# Editing a minibinder against C-C motif chemokine 17-like

The target is C-C motif chemokine 17-like from Unidentata, possibly one domain of it: MASLKTTLLMALILAVFYQQIEATCVTCPKECCFDVKKGLPIPRRNLDFYYKTSSECHLKAVVLVNKKGIPICANPQMSWVKKAMTVLPHKMNSS

The starting design is a helical minibinder of 89 residues: SDEEVERIALEGVEELEKNGLSENGQIRAILELFAELIEADPSSYEDFKIVLRIVEHPRLRLLFSQVVQVADSPREAVALLRRYAAHYQ

The site has two parts. A largely hydrophobic target helix presents Leu9, Met10, Ile13, Leu14, Val16 and Phe17 to the binder's first three helices. The target's loop from Pro29 to Asp35 and its strand around Pro71 offer backbone groups and charges to binder helices 4 and 5.

Every structure and every change in binding described here is predicted, not measured. Each design is made from the running best, initially the starting sequence, and all edits are to the binder.

## Design 1: Val13Ser

Val13, in helix 1, rests against target Leu12, Ile13 and Val16. The binder is modified through Val13Ser, and its predicted affinity holds steady. Serine only grazes those residues, so their contact with valine probably contributes little. The edit is not kept.

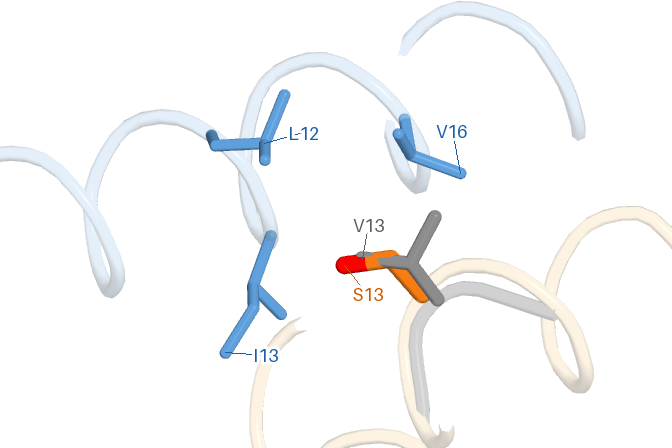
Val13Ser, with the old side chain gray, the new one orange, and target Leu12, Ile13 and Val16 blue. Each close-up shows one of several predicted models, with close polar atoms joined by dashes; a bond that most other predictions lack is treated as absent in the text.

## Design 2: Val13Asn and Leu62Phe

Val13 lies on the target helix, while Leu62, in helix 4, touches target Glu31, Cys33, Val63, Pro71 and Cys73. Together, Val13Asn and Leu62Phe render the binder less potent in the prediction, and both are dropped. Asparagine retains only target Ile13; phenylalanine keeps leucine's partners and adds target Cys32. Either a polar amide on a hydrophobic surface or crowding by the ring could be responsible.

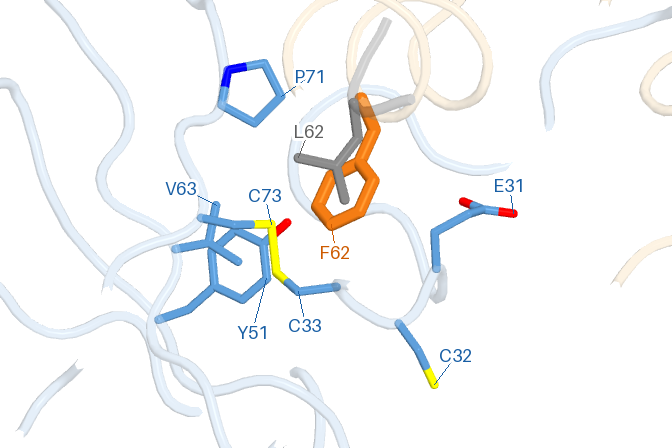
Leu62Phe among target Glu31, Cys32, Cys33, Val63, Pro71 and Cys73.

## Design 3: Phe34Asn and Asp47Asn

Binder Phe34, in helix 2, covers target Met10, Ile13 and Leu14. Asp47, in helix 3, touches target Ala2, Thr6 and Met10 and hydrogen-bonds to target Ser3 and Thr7. Carrying Phe34Asn and Asp47Asn, the modelled complex appears less stable than the running best, which stays. Asn47 still bonds to target Ser3 and Thr7, but Asn34 hardly reaches target Met10. Lost hydrophobic cover is a plausible cause, though neither edit is isolated.

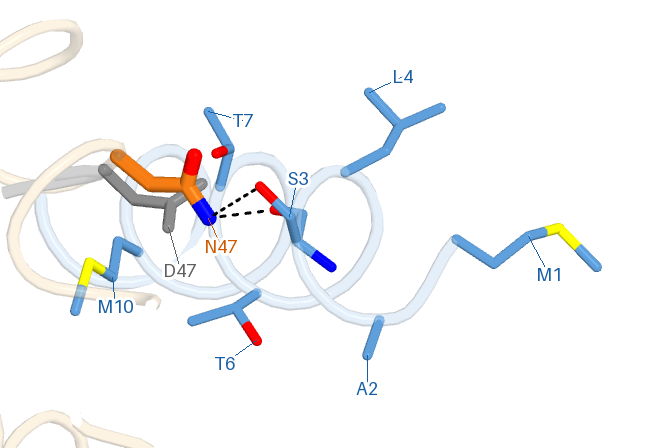
Asp47Asn near target Ala2, Ser3, Thr6, Thr7 and Met10.

## Design 4: Gln66Met

Gln66, in helix 4, hydrogen-bonds to the backbone of target Cys32, Phe34 and Asp35. With Gln66Met, the binder's computed affinity stays about level. Methionine lies against target Cys33, Phe34, Asp35 and Cys73, so packing may compensate for the lost bonds. Glutamine is retained.

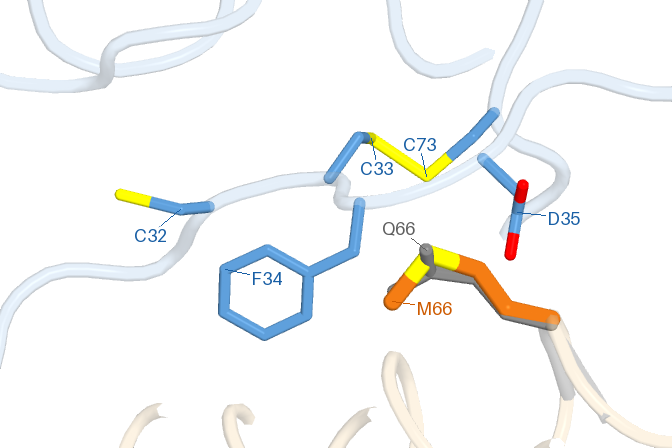
Gln66Met beside target Cys32, Cys33, Phe34, Asp35 and Cys73.

## Design 5: Val51Ile

Val51, in helix 3, sits against target Met10 and Leu14. Val51Ile is predicted to leave the binder neither more nor less potent. Isoleucine keeps both partners and adds target Ala11, suggesting room for an extra methyl group but little reward for it. Valine stays.

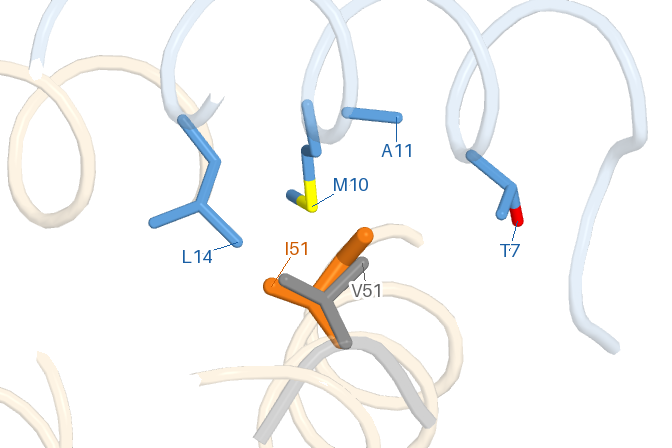
Val51Ile with target Thr7, Met10, Ala11 and Leu14.

## Design 6: Gln26Lys

Gln26, in helix 2, touches target Gln20 and Ile21 where the target helix ends. Carrying Gln26Lys, the modelled complex appears more stable than the running best. Lysine keeps both contacts and adds a hydrogen bond to the backbone of target Gln20. The C-terminal end of a helix exposes carbonyl oxygens that suit a positive donor, which may explain the gain. This becomes the running best.

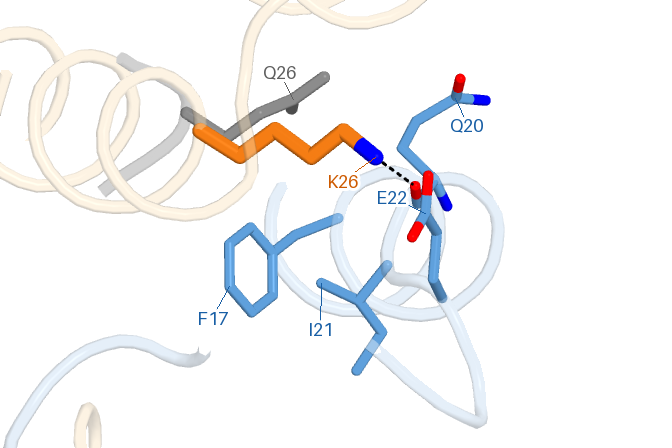
Gln26Lys beside target Phe17, Gln20, Ile21 and Glu22.

## Design 7: Glu6Asp

Glu6, in helix 1, lies along target Lys5 and forms a salt bridge with it. The binder is modified through Glu6Asp, and its expected affinity is essentially unchanged. The shorter aspartate loses the packing but keeps the bridge, which seems sufficient. The edit is not adopted.

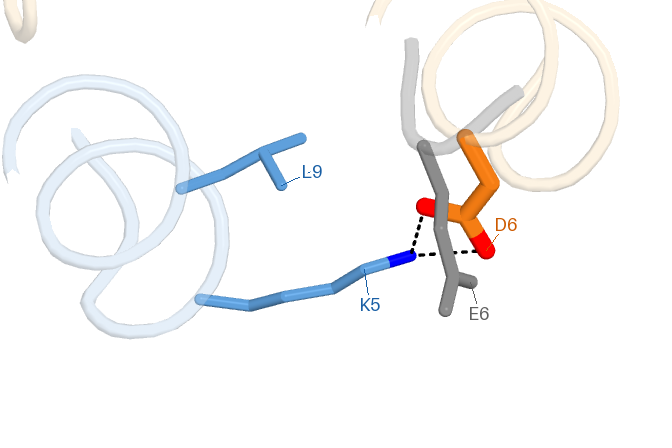
Glu6Asp near target Lys5 and Leu9.

## Design 8: Arg59Glu and Val70Asn

In helix 4, Arg59 touches target Pro29, Lys30 and Glu31 and bonds to that proline's backbone, while Val70 touches target Asp35. Arg59Glu and Val70Asn render the binder more potent in the prediction. Glu59 loses the hydrogen bond but stays against target Pro29 and Lys30, and Asn70 only brushes target Asp35 through Lys38. Binder Pro58 now meets target Glu31. A negative charge may suit the neighborhood of target Lys30, although no salt bridge appears. Both edits join Gln26Lys in the running best.

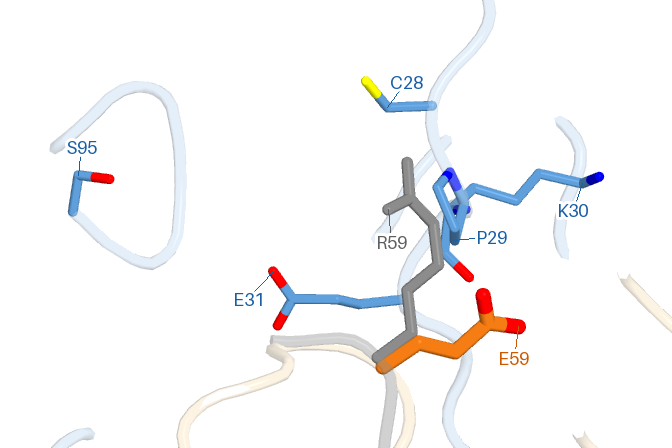
Arg59Glu beside target Cys28, Pro29, Lys30 and Glu31.

## Design 9: Val51Arg and Tyr88Phe

Val51 contacts target Met10 and Leu14, and Tyr88, in the binder's tail, contacts target Phe34. Carrying Val51Arg and Tyr88Phe, the modelled complex appears far less stable than the running best. Phe88 keeps its partner, whereas Arg51 trades the hydrophobic pair for target Thr7. Charge probably fits that patch poorly, though the missing tyrosine hydroxyl may also matter. Neither edit is kept.

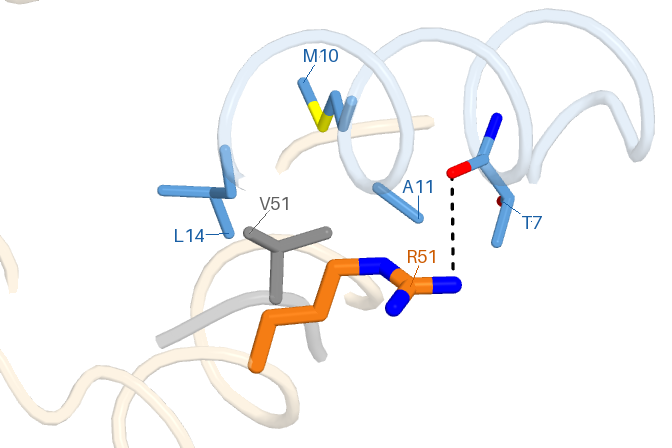
Val51Arg with target Thr7, Met10, Ala11 and Leu14.

## Design 10: Leu63Tyr

Leu63, in helix 4, leans on target Phe34. With Leu63Tyr, the binder's predicted affinity falls sharply. Tyrosine keeps that contact and bonds to the backbone of target Lys30, but binder Tyr88 loses target Phe34. The larger ring may disrupt neighboring packing by more than a hydrogen bond can repay. Leucine stays.

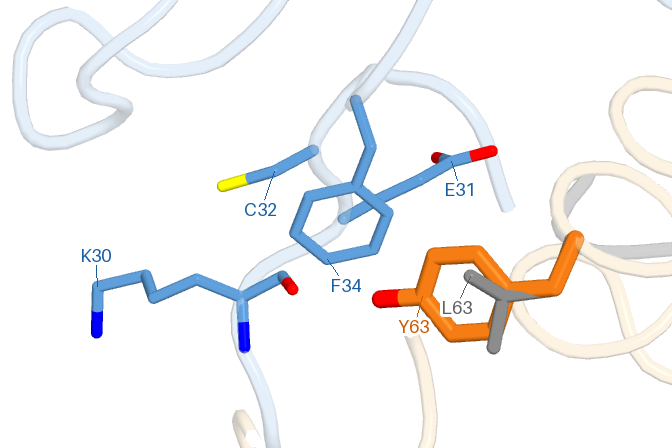
Leu63Tyr among target Lys30, Glu31, Cys32 and Phe34.

## Design 11: Glu59Arg

Glu59 touches target Pro29 and Lys30. Glu59Arg, which restores the original residue while leaving Asn70, renders the binder less potent in the prediction. Arginine regains its backbone bond to target Pro29, and binder Pro58 loses target Glu31. This comparison isolates position 59 and supports glutamate as a contributor to Design 8, perhaps through its charge. Glutamate is retained.

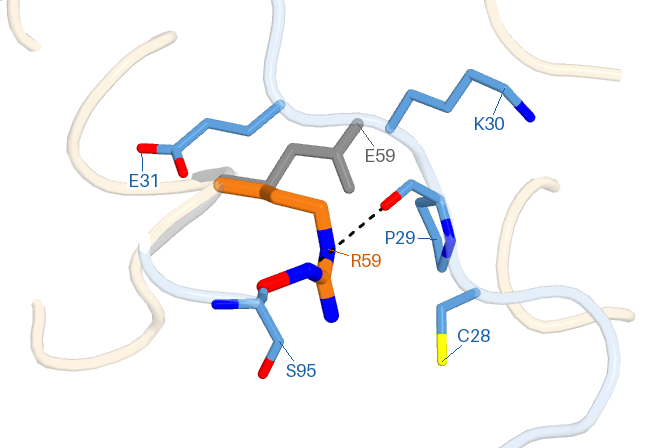
Glu59Arg beside target Cys28, Pro29, Lys30 and Glu31.

## Design 12: Arg83Tyr

Arg83, in helix 5, forms a salt bridge with target Asp35. Carrying Arg83Tyr, the computed complex appears much less stable than the running best. Tyrosine finds no lasting partner on the target, so the charge pair is probably an important anchor. The edit is discarded.

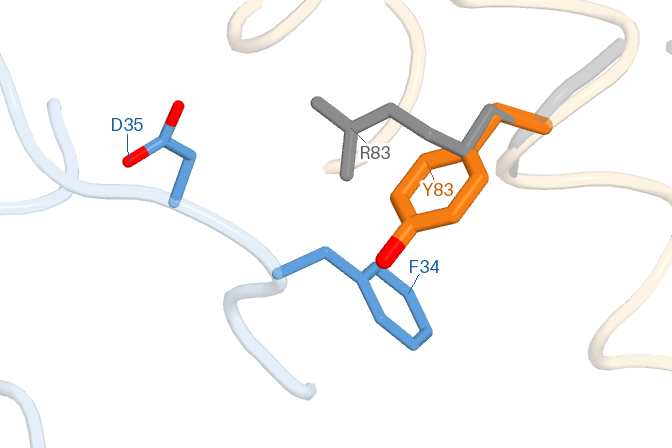
Arg83Tyr near target Phe34 and Asp35.

## Design 13: Asp47Ser

Asp47 bonds to target Ser3 and Thr7 at the start of the target helix. The binder is modified through Asp47Ser, and its predicted affinity holds steady. Serine loses target Ala2 and Met10 but still bonds to target Ser3 and Thr7, so a small polar group may suffice. This points toward Phe34Asn as the cost in Design 3, without proving it. Aspartate stays.

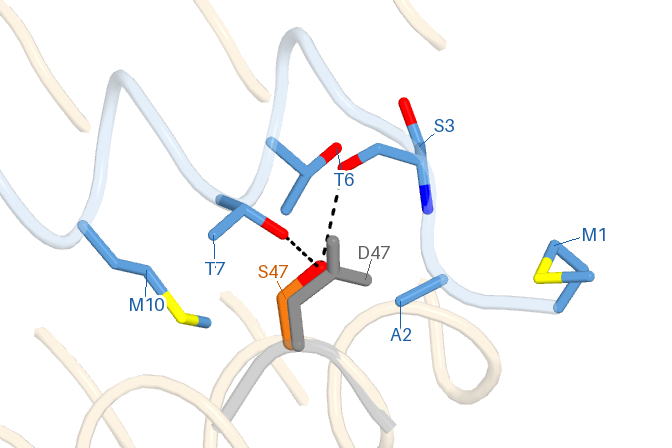
Asp47Ser near target Ala2, Ser3, Thr6, Thr7 and Met10.

## Design 14: Ser43Glu and Asp47Ser

Ser43, in helix 3, just skims target Met1, while Asp47 bonds to target Ser3 and Thr7. Ser43Glu and Asp47Ser are expected to leave the binder about as potent as before. Ser47 behaves as it does alone, and Glu43 makes no persistent target contact, suggesting a peripheral position. The running best is unchanged.

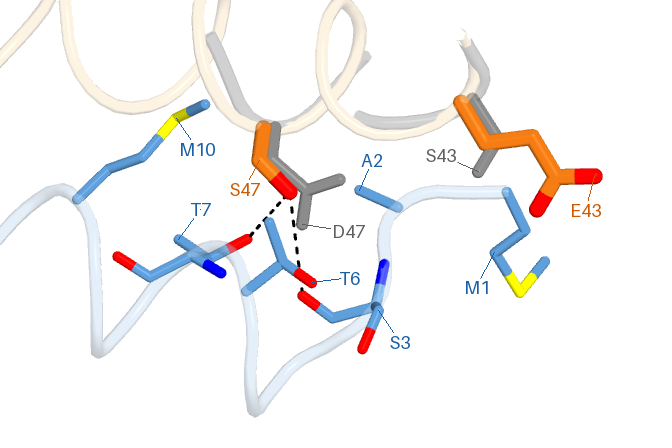
Asp47Ser and Ser43Glu with target Met1, Ser3, Thr6 and Thr7.

## Design 15: Val51Arg

Val51, against target Met10 and Leu14, is now edited alone. Carrying Val51Arg, the modelled complex appears less stable than the running best, and the edit is dropped. Arginine bonds to the backbone of target Thr7 but gives up both hydrophobic contacts, which the tolerated isoleucine preserves. That loss is the likely cost. The steeper fall in Design 9 suggests that Tyr88Phe adds a penalty there, which its own contacts do not explain.

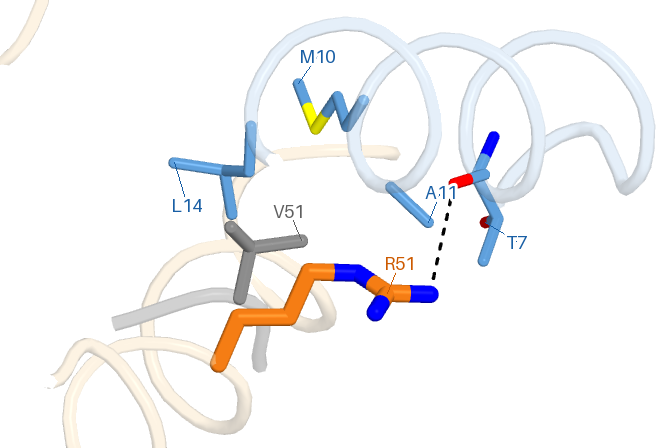
Val51Arg beside target Thr7, Met10, Ala11 and Leu14.

## Design 16: Asp47Ser and Val51Arg

Asp47 and Val51, a helical turn apart, both touch target Met10. With Asp47Ser and Val51Arg, the binder's computed affinity falls. Both new residues bond to target Thr7, and arginine touches target Ala11, but neither holds target Met10. A smaller, uncharged neighbor apparently cannot rescue arginine, and the pair is not kept.

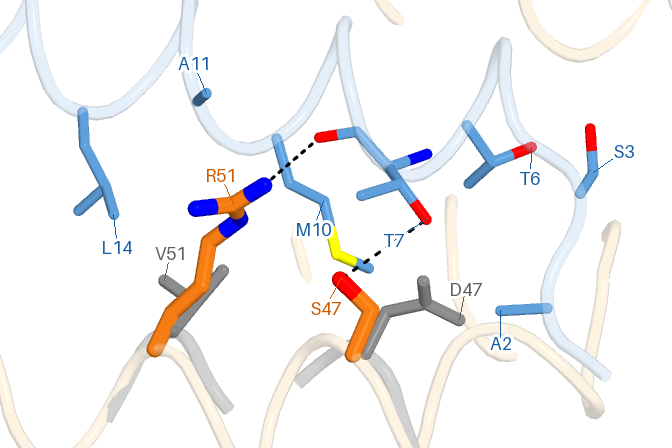
Asp47Ser and Val51Arg with target Ser3, Thr7, Met10, Ala11 and Leu14.

## The resulting binder

Design 8, carrying Gln26Lys, Arg59Glu and Val70Asn, is the overall best and is predicted to bind far better than the start: SDEEVERIALEGVEELEKNGLSENGKIRAILELFAELIEADPSSYEDFKIVLRIVEHPELRLLFSQVVQNADSPREAVALLRRYAAHYQ

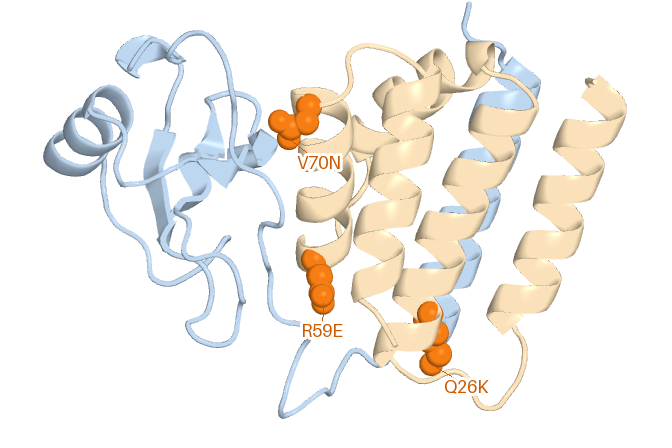
The whole final complex, target pale blue and binder pale orange, with the side chains changed by Gln26Lys, Arg59Glu and Val70Asn as orange spheres.

## What this target wants

Along the target helix, the predictions favor hydrophobic side chains in the middle and polar ones at the ends. Binder position 51 suits valine or isoleucine, and binder Phe34 is probably worth preserving. At the ends, they favor lysine at binder position 26 and accept aspartate or serine at 47 and either acid at 6.

Against the target loop, they favor binder Glu59, Leu63 and Arg83, and tentatively Tyr88. Binder position 66 tolerates methionine, while the separate value of Asn70 is unknown.

The predictions argue against arginine at binder positions 51 or 59, tyrosine at 63 or 83, and the pairing of Asn13 with Phe62. At 51, 59 and 63, the disfavored residue can even gain a hydrogen bond, so fit and charge appear to matter more there than an added bond.